Mutations in a nanobody directed at a PTS EIIA domain protein

The target is the PTS EIIA type-1 domain-containing protein of Buchananella hordeovulneris.

Target sequence: MSLRLSSPLSGTIVALPEVPDAAFADELLGPTLAIAPSPGEHAVRAPCAGRVFKLHPHAFVLATADRLVLVHLGIDTLHLRGEGFTLHVAADDAVSAGQLLVTWDTAVARTRGLSPLTPVVALDGSKLRRKAKPGQVVQTGDLLAIWP

Starting nanobody, numbered sequentially along the chain: QVQLVESGGGLVQAGGSLRLSCAASGRTSSLKIMGWFRQAQGKEREFVATIILEIDLPYYTNSVKGRFTISRDDATNTVYLQMNSLKPEDTAIYYCAAGRYVDVKEIYRPGEYDYWGQGTQVTVSS

Predicted complex (target, then binder):
Amino acid sequence: MSLRLSSPLSGTIVALPEVPDAAFADELLGPTLAIAPSPGEHAVRAPCAGRVFKLHPHAFVLATADRLVLVHLGIDTLHLRGEGFTLHVAADDAVSAGQLLVTWDTAVARTRGLSPLTPVVALDGSKLRRKAKPGQVVQTGDLLAIWP
Amino acid sequence: QVQLVESGGGLVQAGGSLRLSCAASGRTSSLKIMGWFRQAQGKEREFVATIILEIDLPYYTNSVKGRFTISRDDATNTVYLQMNSLKPEDTAIYYCAAGRYVDVKEIYRPGEYDYWGQGTQVTVSS
């Protein structure tokens, strides 16, 4: 069954070479789209329904069936040690598509000189049918891709 | 610039358990992946388990799934391998490995890891 992935936040789709981390830019964790979030604070929402498999202030992994979807909020943002992030769920929670998971003040990352670019990754996937393209403006909930 | 120190190896009867530890020191902020390989006498070094550090996401070779658990302690830069239901074929030198780069399709290859420990012997008697 195919899985529809929606944008977890509002922003602009960027080309992967713009992401300053080779693991994301070269799709080494799986097929990837990256979003440059609009300025300010975001209500980051689940790109799909699932179970919260891994949860950190700066990143989460949702499990649905045999698939894992990673949303990584910014680059190297683990070094913020949670500053700028507020969690609204816990590990192992069941979540619906569009459910609020994290409130993220992107200004904190930017002030610290960290990129706010946000990869959405089909972990260990073989292909992803991308529906949003570099340069495209997206709102939270807009369709990004279909993982067949 | 990263040193890896393993501990926890030893002799155990089949069906038993061991927990291996690998402490990383030095420039650990550059690390993306840490894991375990093993080498039985007369065989090539083979992948056991690894964890993508930033997202705490584990991967395992098929022969250890359900028996071994890899985990980490963020505060101490230490990775653990809990080895349950040990079998004689698990007998090997176990090496901790760490890399500054991660490619999930290549995590099983020793060449993808930049730093290695000295190894710790695990012997499982029948």

All structures and effects described here are model-based predictions, and none has been tested experimentally.

1. Binder Lys32, in CDR1, forms a salt bridge with target Asp21. Mutating Lys32 to Tyr sharply decreases predicted affinity. The variant has no reliable bound structure. Removing a positive charge that faces an acidic residue is a plausible cause, and the parent sequence is retained.

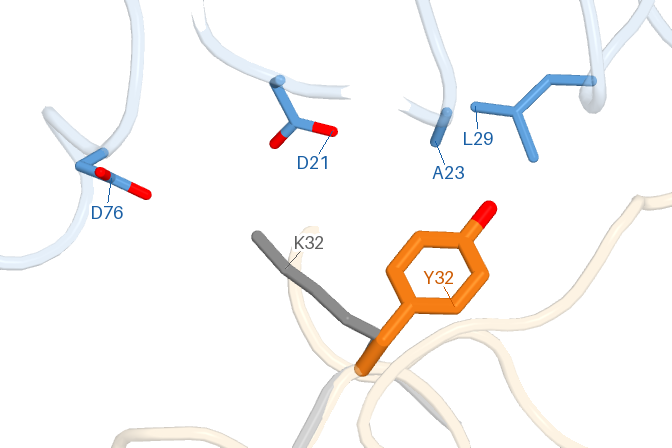
Lys32 to Tyr, overlaid on the parent pose near target Asp21 and Asp76, with the old side chain gray, the new one orange and target residues blue. The close-ups each come from a single predicted structure, whose polar contacts are dashed; the description keeps to bonds found in a majority of the models.

2. Consider Asp103 to Leu with Val104 to Arg, in CDR3. Asp103 rests against target Leu28, while Val104 makes a backbone-to-backbone hydrogen bond with Leu28 and contacts target Leu29 and Asp124. Relative to the parent sequence, predicted affinity is much lower. No dependable pose emerges. Arginine may be too large for this site despite the nearby acid, although either mutation could be responsible.

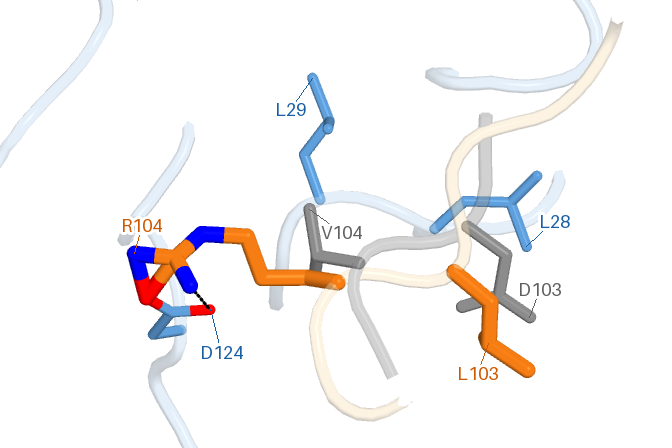
Asp103 to Leu and Val104 to Arg, with target Leu28, Leu29 and Asp124.

3. This variant changes Glu54 to Asp and Leu57 to Met, in CDR2. Glu54 hydrogen-bonds to target His58 and His72 and touches Leu78, but lies near the like charge of target Asp21. Leu57 contacts target Phe53 and Leu123. The variant shows greatly improved predicted binding and becomes the parent sequence. Asp54 adds a side-chain hydrogen bond to His58, leaves Leu78 and avoids Asp21. Met57 keeps Phe53 and trades Leu123 for target Leu68. A better fit of the shorter acid, the flexible methionine or both may outweigh a lost salt bridge between binder Asp56 and target Lys54.

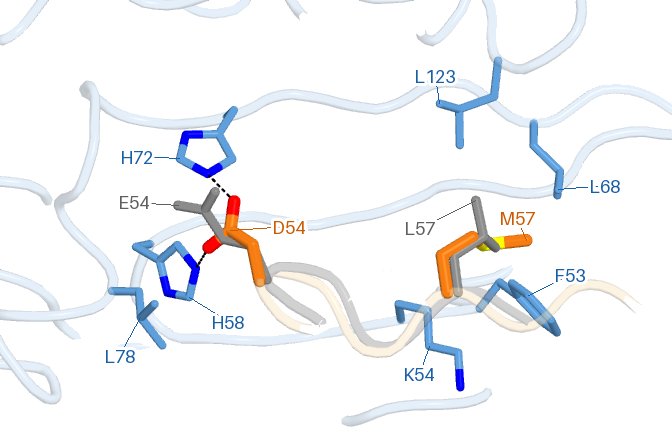
Glu54 to Asp and Leu57 to Met, with target Phe53, His58, Leu68 and His72.

4. Three mutations come together: Asp54 to Ser, Met57 to Phe and Tyr59 to Lys. Asp54 bonds to target His58 and His72, Met57 contacts target Phe53 and Leu68, and Tyr59 has no stable partner. The variant is expected to lose much of its affinity. The model cannot place it with confidence. Serine may be unable to engage both histidines, and phenylalanine may crowd the hydrophobic patch, but the effects are not separable.

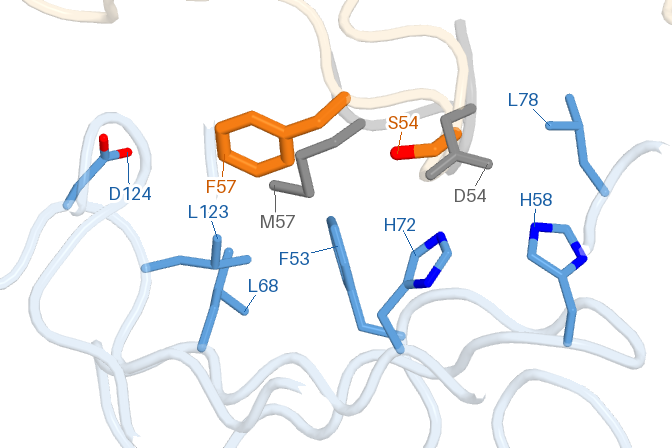
Asp54 to Ser and Met57 to Phe, with target Phe53, His58, Leu68 and His72.

5. Binder Tyr101, in CDR3, touches target Leu28 in the starting design but has no persistent contact in the parent sequence. Bearing Tyr101 to Leu, the binder is predicted to bind less strongly. Leu101 does reach target Leu28 and Leu29, so the contacts do not explain the decline. Tyr101 is kept.

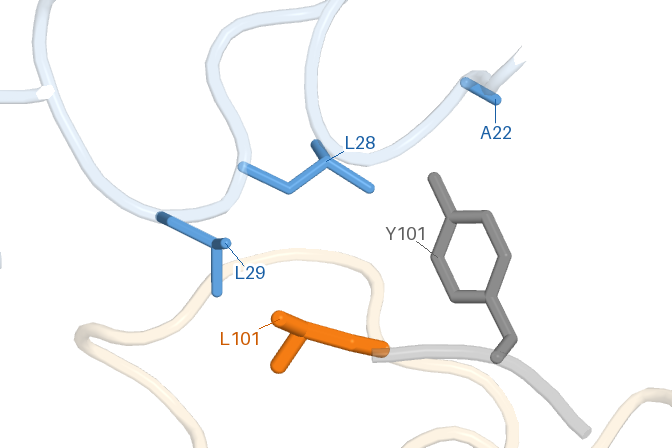
Tyr101 to Leu, with target Ala22, Leu28 and Leu29.

6. Binder Val104 bonds to the backbone of target Leu28 and sits against target Leu29 and Asp124. The short version for Val104 to Thr: likely better binding, by prediction. Threonine preserves the backbone pairing and the Leu29 contact while adding hydrogen bonds to the Leu28 backbone and to Asp124. Its hydroxyl probably satisfies these polar groups with little change from the shape of valine. Thr104 enters the parent sequence.

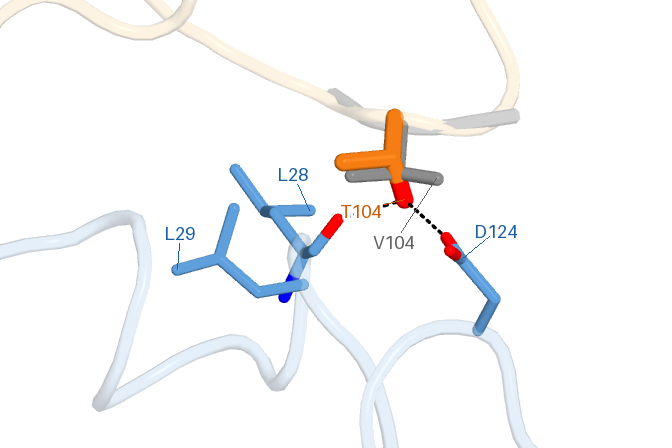
Val104 to Thr, with target Leu28, Leu29 and Asp124.

7. Binder Ile55 contacts target Leu70 and hydrogen-bonds through its backbone to target His56. Tyr59 now hydrogen-bonds to target Asp124 and lies against it. Introducing Ile55 to His and Tyr59 to Arg greatly decreases predicted affinity. The bound arrangement is uncertain. A polar ring may suit Leu70 poorly, and arginine may not reproduce the tyrosine's fit.

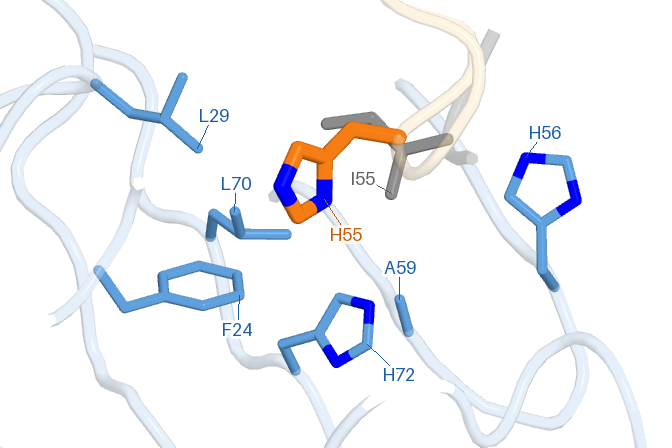
Ile55 to His, overlaid on the parent pose with target His56, Leu70 and His72.

8. Consider Ile52 to Phe with Tyr59 to Met. Ile52, in CDR2, only grazes target Leu29, and Tyr59 bonds to target Asp124. Predicted affinity falls far below that of the parent sequence. Phe52 now rests on Leu29 and binder Ile55 gains contact with target His56, but Met59 has no lasting partner. The added packing may not compensate for losing the tyrosine's hydroxyl and ring.

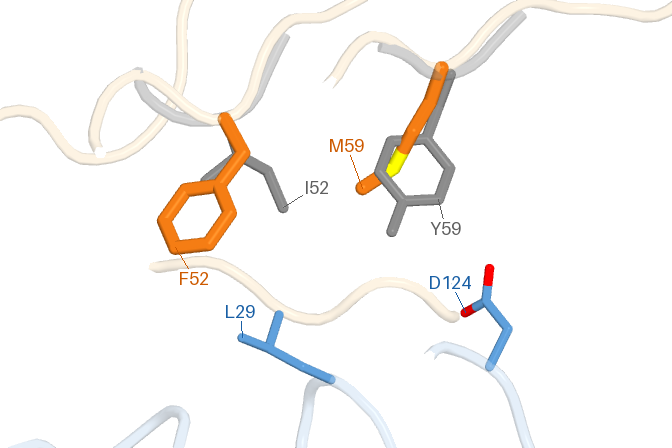
Ile52 to Phe and Tyr59 to Met, with target Leu29 and Asp124.

9. The mutations are Ile55 to Leu, Tyr59 to Phe and Asp103 to Tyr, at residues that contact target Leu70, Asp124 and Leu28, respectively. The variant shows strongly reduced predicted binding. It yields no trustworthy pose. Phenylalanine cannot supply the hydrogen bond to Asp124, though altered branching at 55 or added bulk at 103 could matter as much.

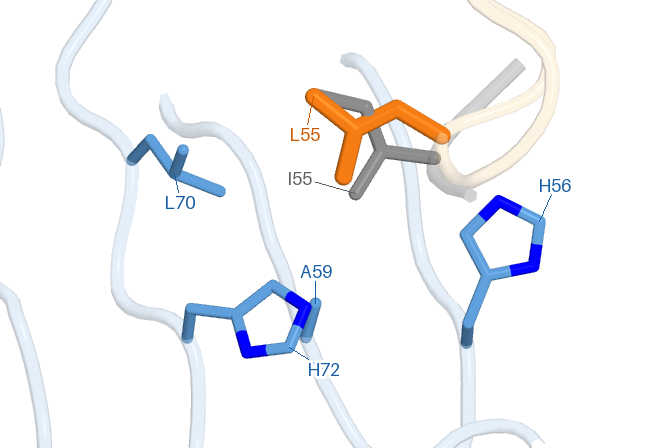
Ile55 to Leu, with target His56, Ala59, Leu70 and His72.

10. This variant combines Ile55 to Met, Asp56 to Asn and Asp103 to Glu. Ile55 and Asp103 contact target Leu70 and Leu28, while Asp56 lies against target His56 and makes a backbone hydrogen bond to target Lys54. The variant is expected to lose a great deal of affinity. Its placement is unresolved. Every variant so far that replaces Ile55 fares badly, suggesting that its shape matters, but each also carries other mutations.

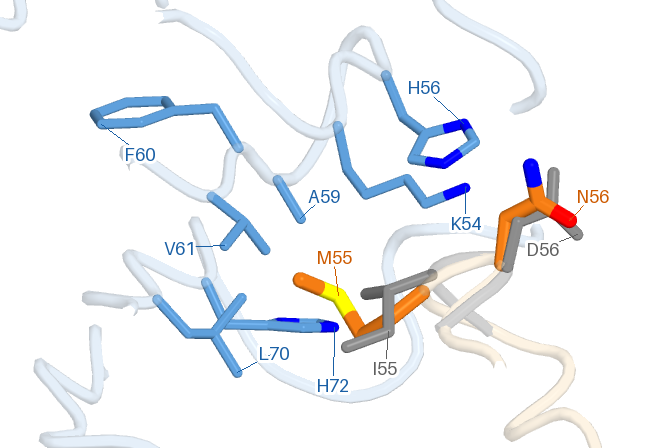
Ile55 to Met and Asp56 to Asn, overlaid on the parent pose with target Lys54, His56 and Leu70.

11. Tyr101, still without a stable contact, is mutated in the parent sequence that now contains Thr104. Bearing Tyr101 to Leu, the binder has about the same predicted binding strength. Leu101 touches target Leu28, while binder Lys32 loses its salt bridge to target Asp21. These changes may offset each other, and the mutation is not adopted.

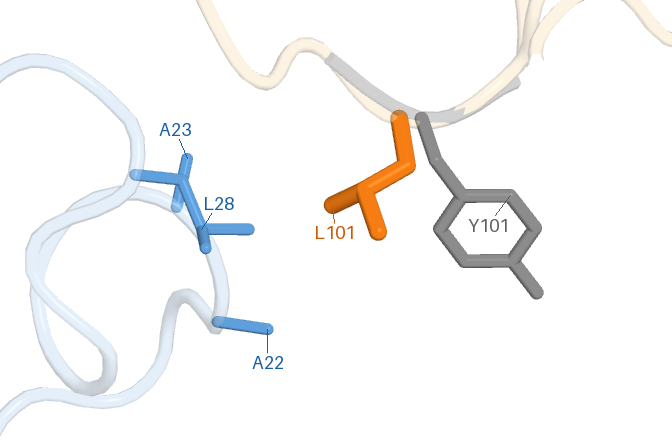
Tyr101 to Leu, with target Ala22, Ala23 and Leu28.

12. Tyr101 to Leu is combined with Asp103 to Asn and Glu112 to Leu, all in CDR3. Of the old residues, only Asp103 has a consistent contact, with target Leu28. In short, the prediction is better binding. Leu101 and Asn103 both touch Leu28, Leu112 stays out of contact, and binder Lys32 again parts from target Asp21. Since Leu101 alone is neutral in this background, the gain probably requires at least one of the other mutations, perhaps by removing negative charge. All three enter the parent sequence.

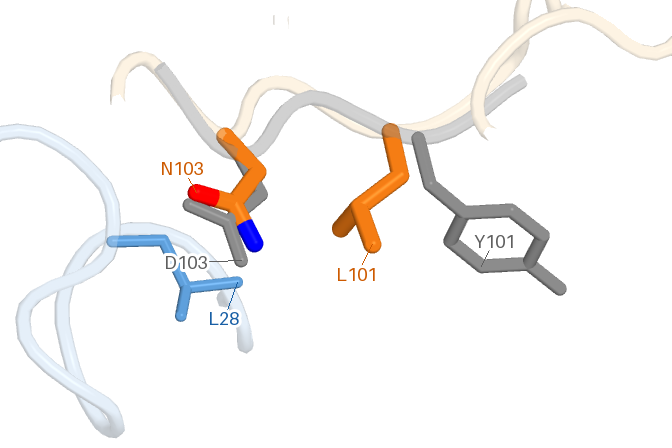
Tyr101 to Leu and Asp103 to Asn, with target Leu28.

13. Binder Lys32 now forms a salt bridge with target Asp76, and Asn103 contacts target Leu28. Introducing Lys32 to Asp and Asn103 to Lys sharply decreases predicted affinity. Asp32 has no partner, while Lys103 still touches Leu28. Binder Leu101 gains contact with target Leu29, but Val102 loses it, and Thr104 loses its side-chain bond to the Leu28 backbone. Charge reversal near target acids and a disturbed CDR3 may both contribute.

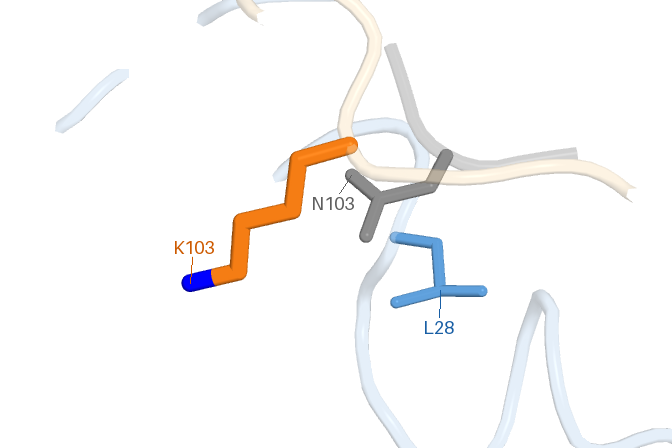
Asn103 to Lys, with target Leu28.

14. Consider Asp54 to Glu with Leu101 to Lys. Asp54 bonds to target His58 and His72, and Leu101 contacts target Leu28. Predicted affinity is far lower than in the parent sequence. Glu54 keeps His72 and reaches target Leu78 but loses His58, and Lys101 makes no stable contact. Binder Asp56 regains its salt bridge to target Lys54 while leaving His56. The result is consistent with a preference for the shorter acid, although Lys101 may share responsibility.

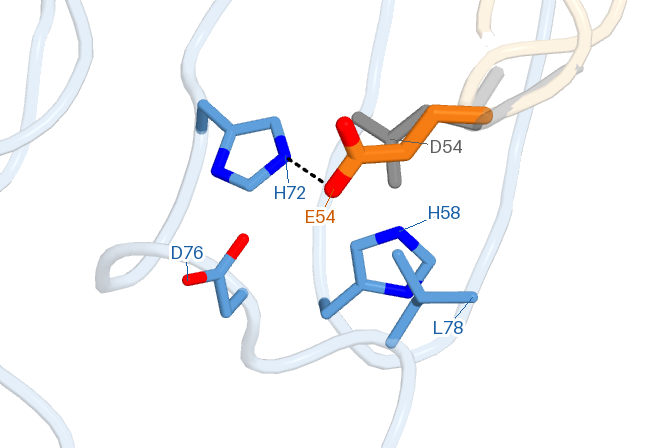
Asp54 to Glu, with target His58, His72, Asp76 and Leu78.

15. The mutations are Asp56 to Phe and Tyr59 to Gln. Asp56 contacts target Lys54 and His56, and Tyr59 bonds to target Asp124. The variant shows greatly reduced predicted binding. Phe56 preserves both contacts and binder Lys32 gains a salt bridge to target Asp21, but Gln59 does not engage Asp124. That loss is a plausible cause, as is removing the acid beside Lys54. The parent sequence is retained.

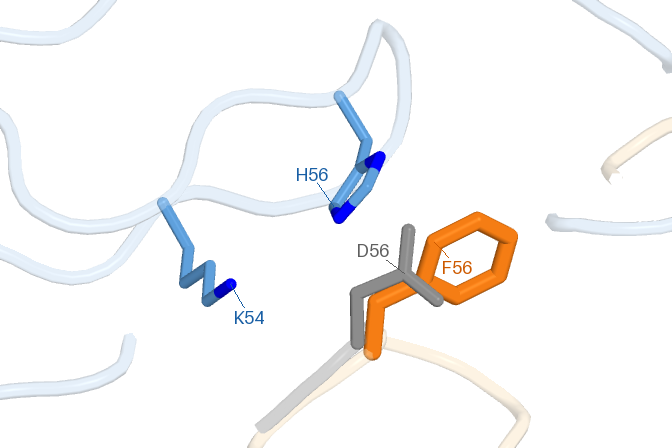
Asp56 to Phe, with target Lys54 and His56.

The best design is variant 12, which carries Glu54 to Asp, Leu57 to Met, Tyr101 to Leu, Asp103 to Asn, Val104 to Thr and Glu112 to Leu. Its interface is confidently modelled, and its predicted binding is far better than that of the starting nanobody.

Final sequence: QVQLVESGGGLVQAGGSLRLSCAASGRTSSLKIMGWFRQAQGKEREFVATIILDIDMPYYTNSVKGRFTISRDDATNTVYLQMNSLKPEDTAIYYCAAGRLVNTKEIYRPGLYDYWGQGTQVTVSS

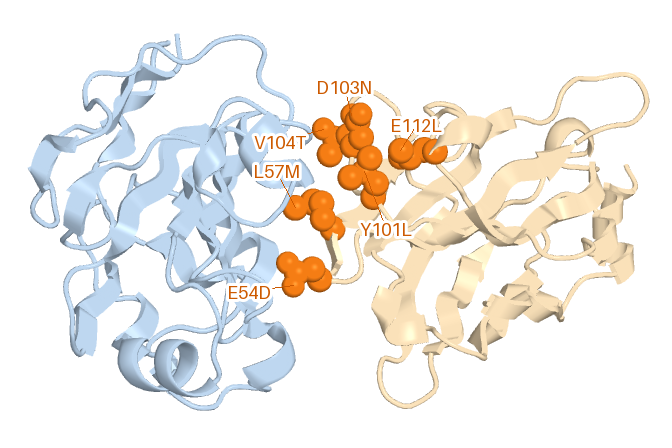
The final complex, with the target pale blue, the binder pale orange and the side chains that differ from the start as orange spheres.

The predictions favor a binder that engages this target mainly through CDR2 and CDR3. In CDR2, they favor a short acid at 54 between target His58 and His72, isoleucine at 55 against Leu70, and aspartate at 56 beside Lys54 and His56. A flexible hydrophobic residue at 57 suits target Phe53, Val61 and Leu68, and tyrosine at 59 bonds to target Asp124. In CDR3, binder Leu101, Val102 and Asn103 cover target Leu28 and Leu29, and a small hydroxyl-bearing residue at 104 bonds to the Leu28 backbone and Asp124. In CDR1, lysine at 32 pairs with target Asp21 or Asp76.

The predictions disfavor removing the positive charge at 32, changing the acid at 54, replacing Ile55 or Tyr59, and placing long charged or bulky residues at 101, 103 or 104. Most of these preferences are inferred from combined mutations, and only Thr104 shows a predicted gain in isolation. Added hydrophobic contact alone does not reliably improve predicted binding.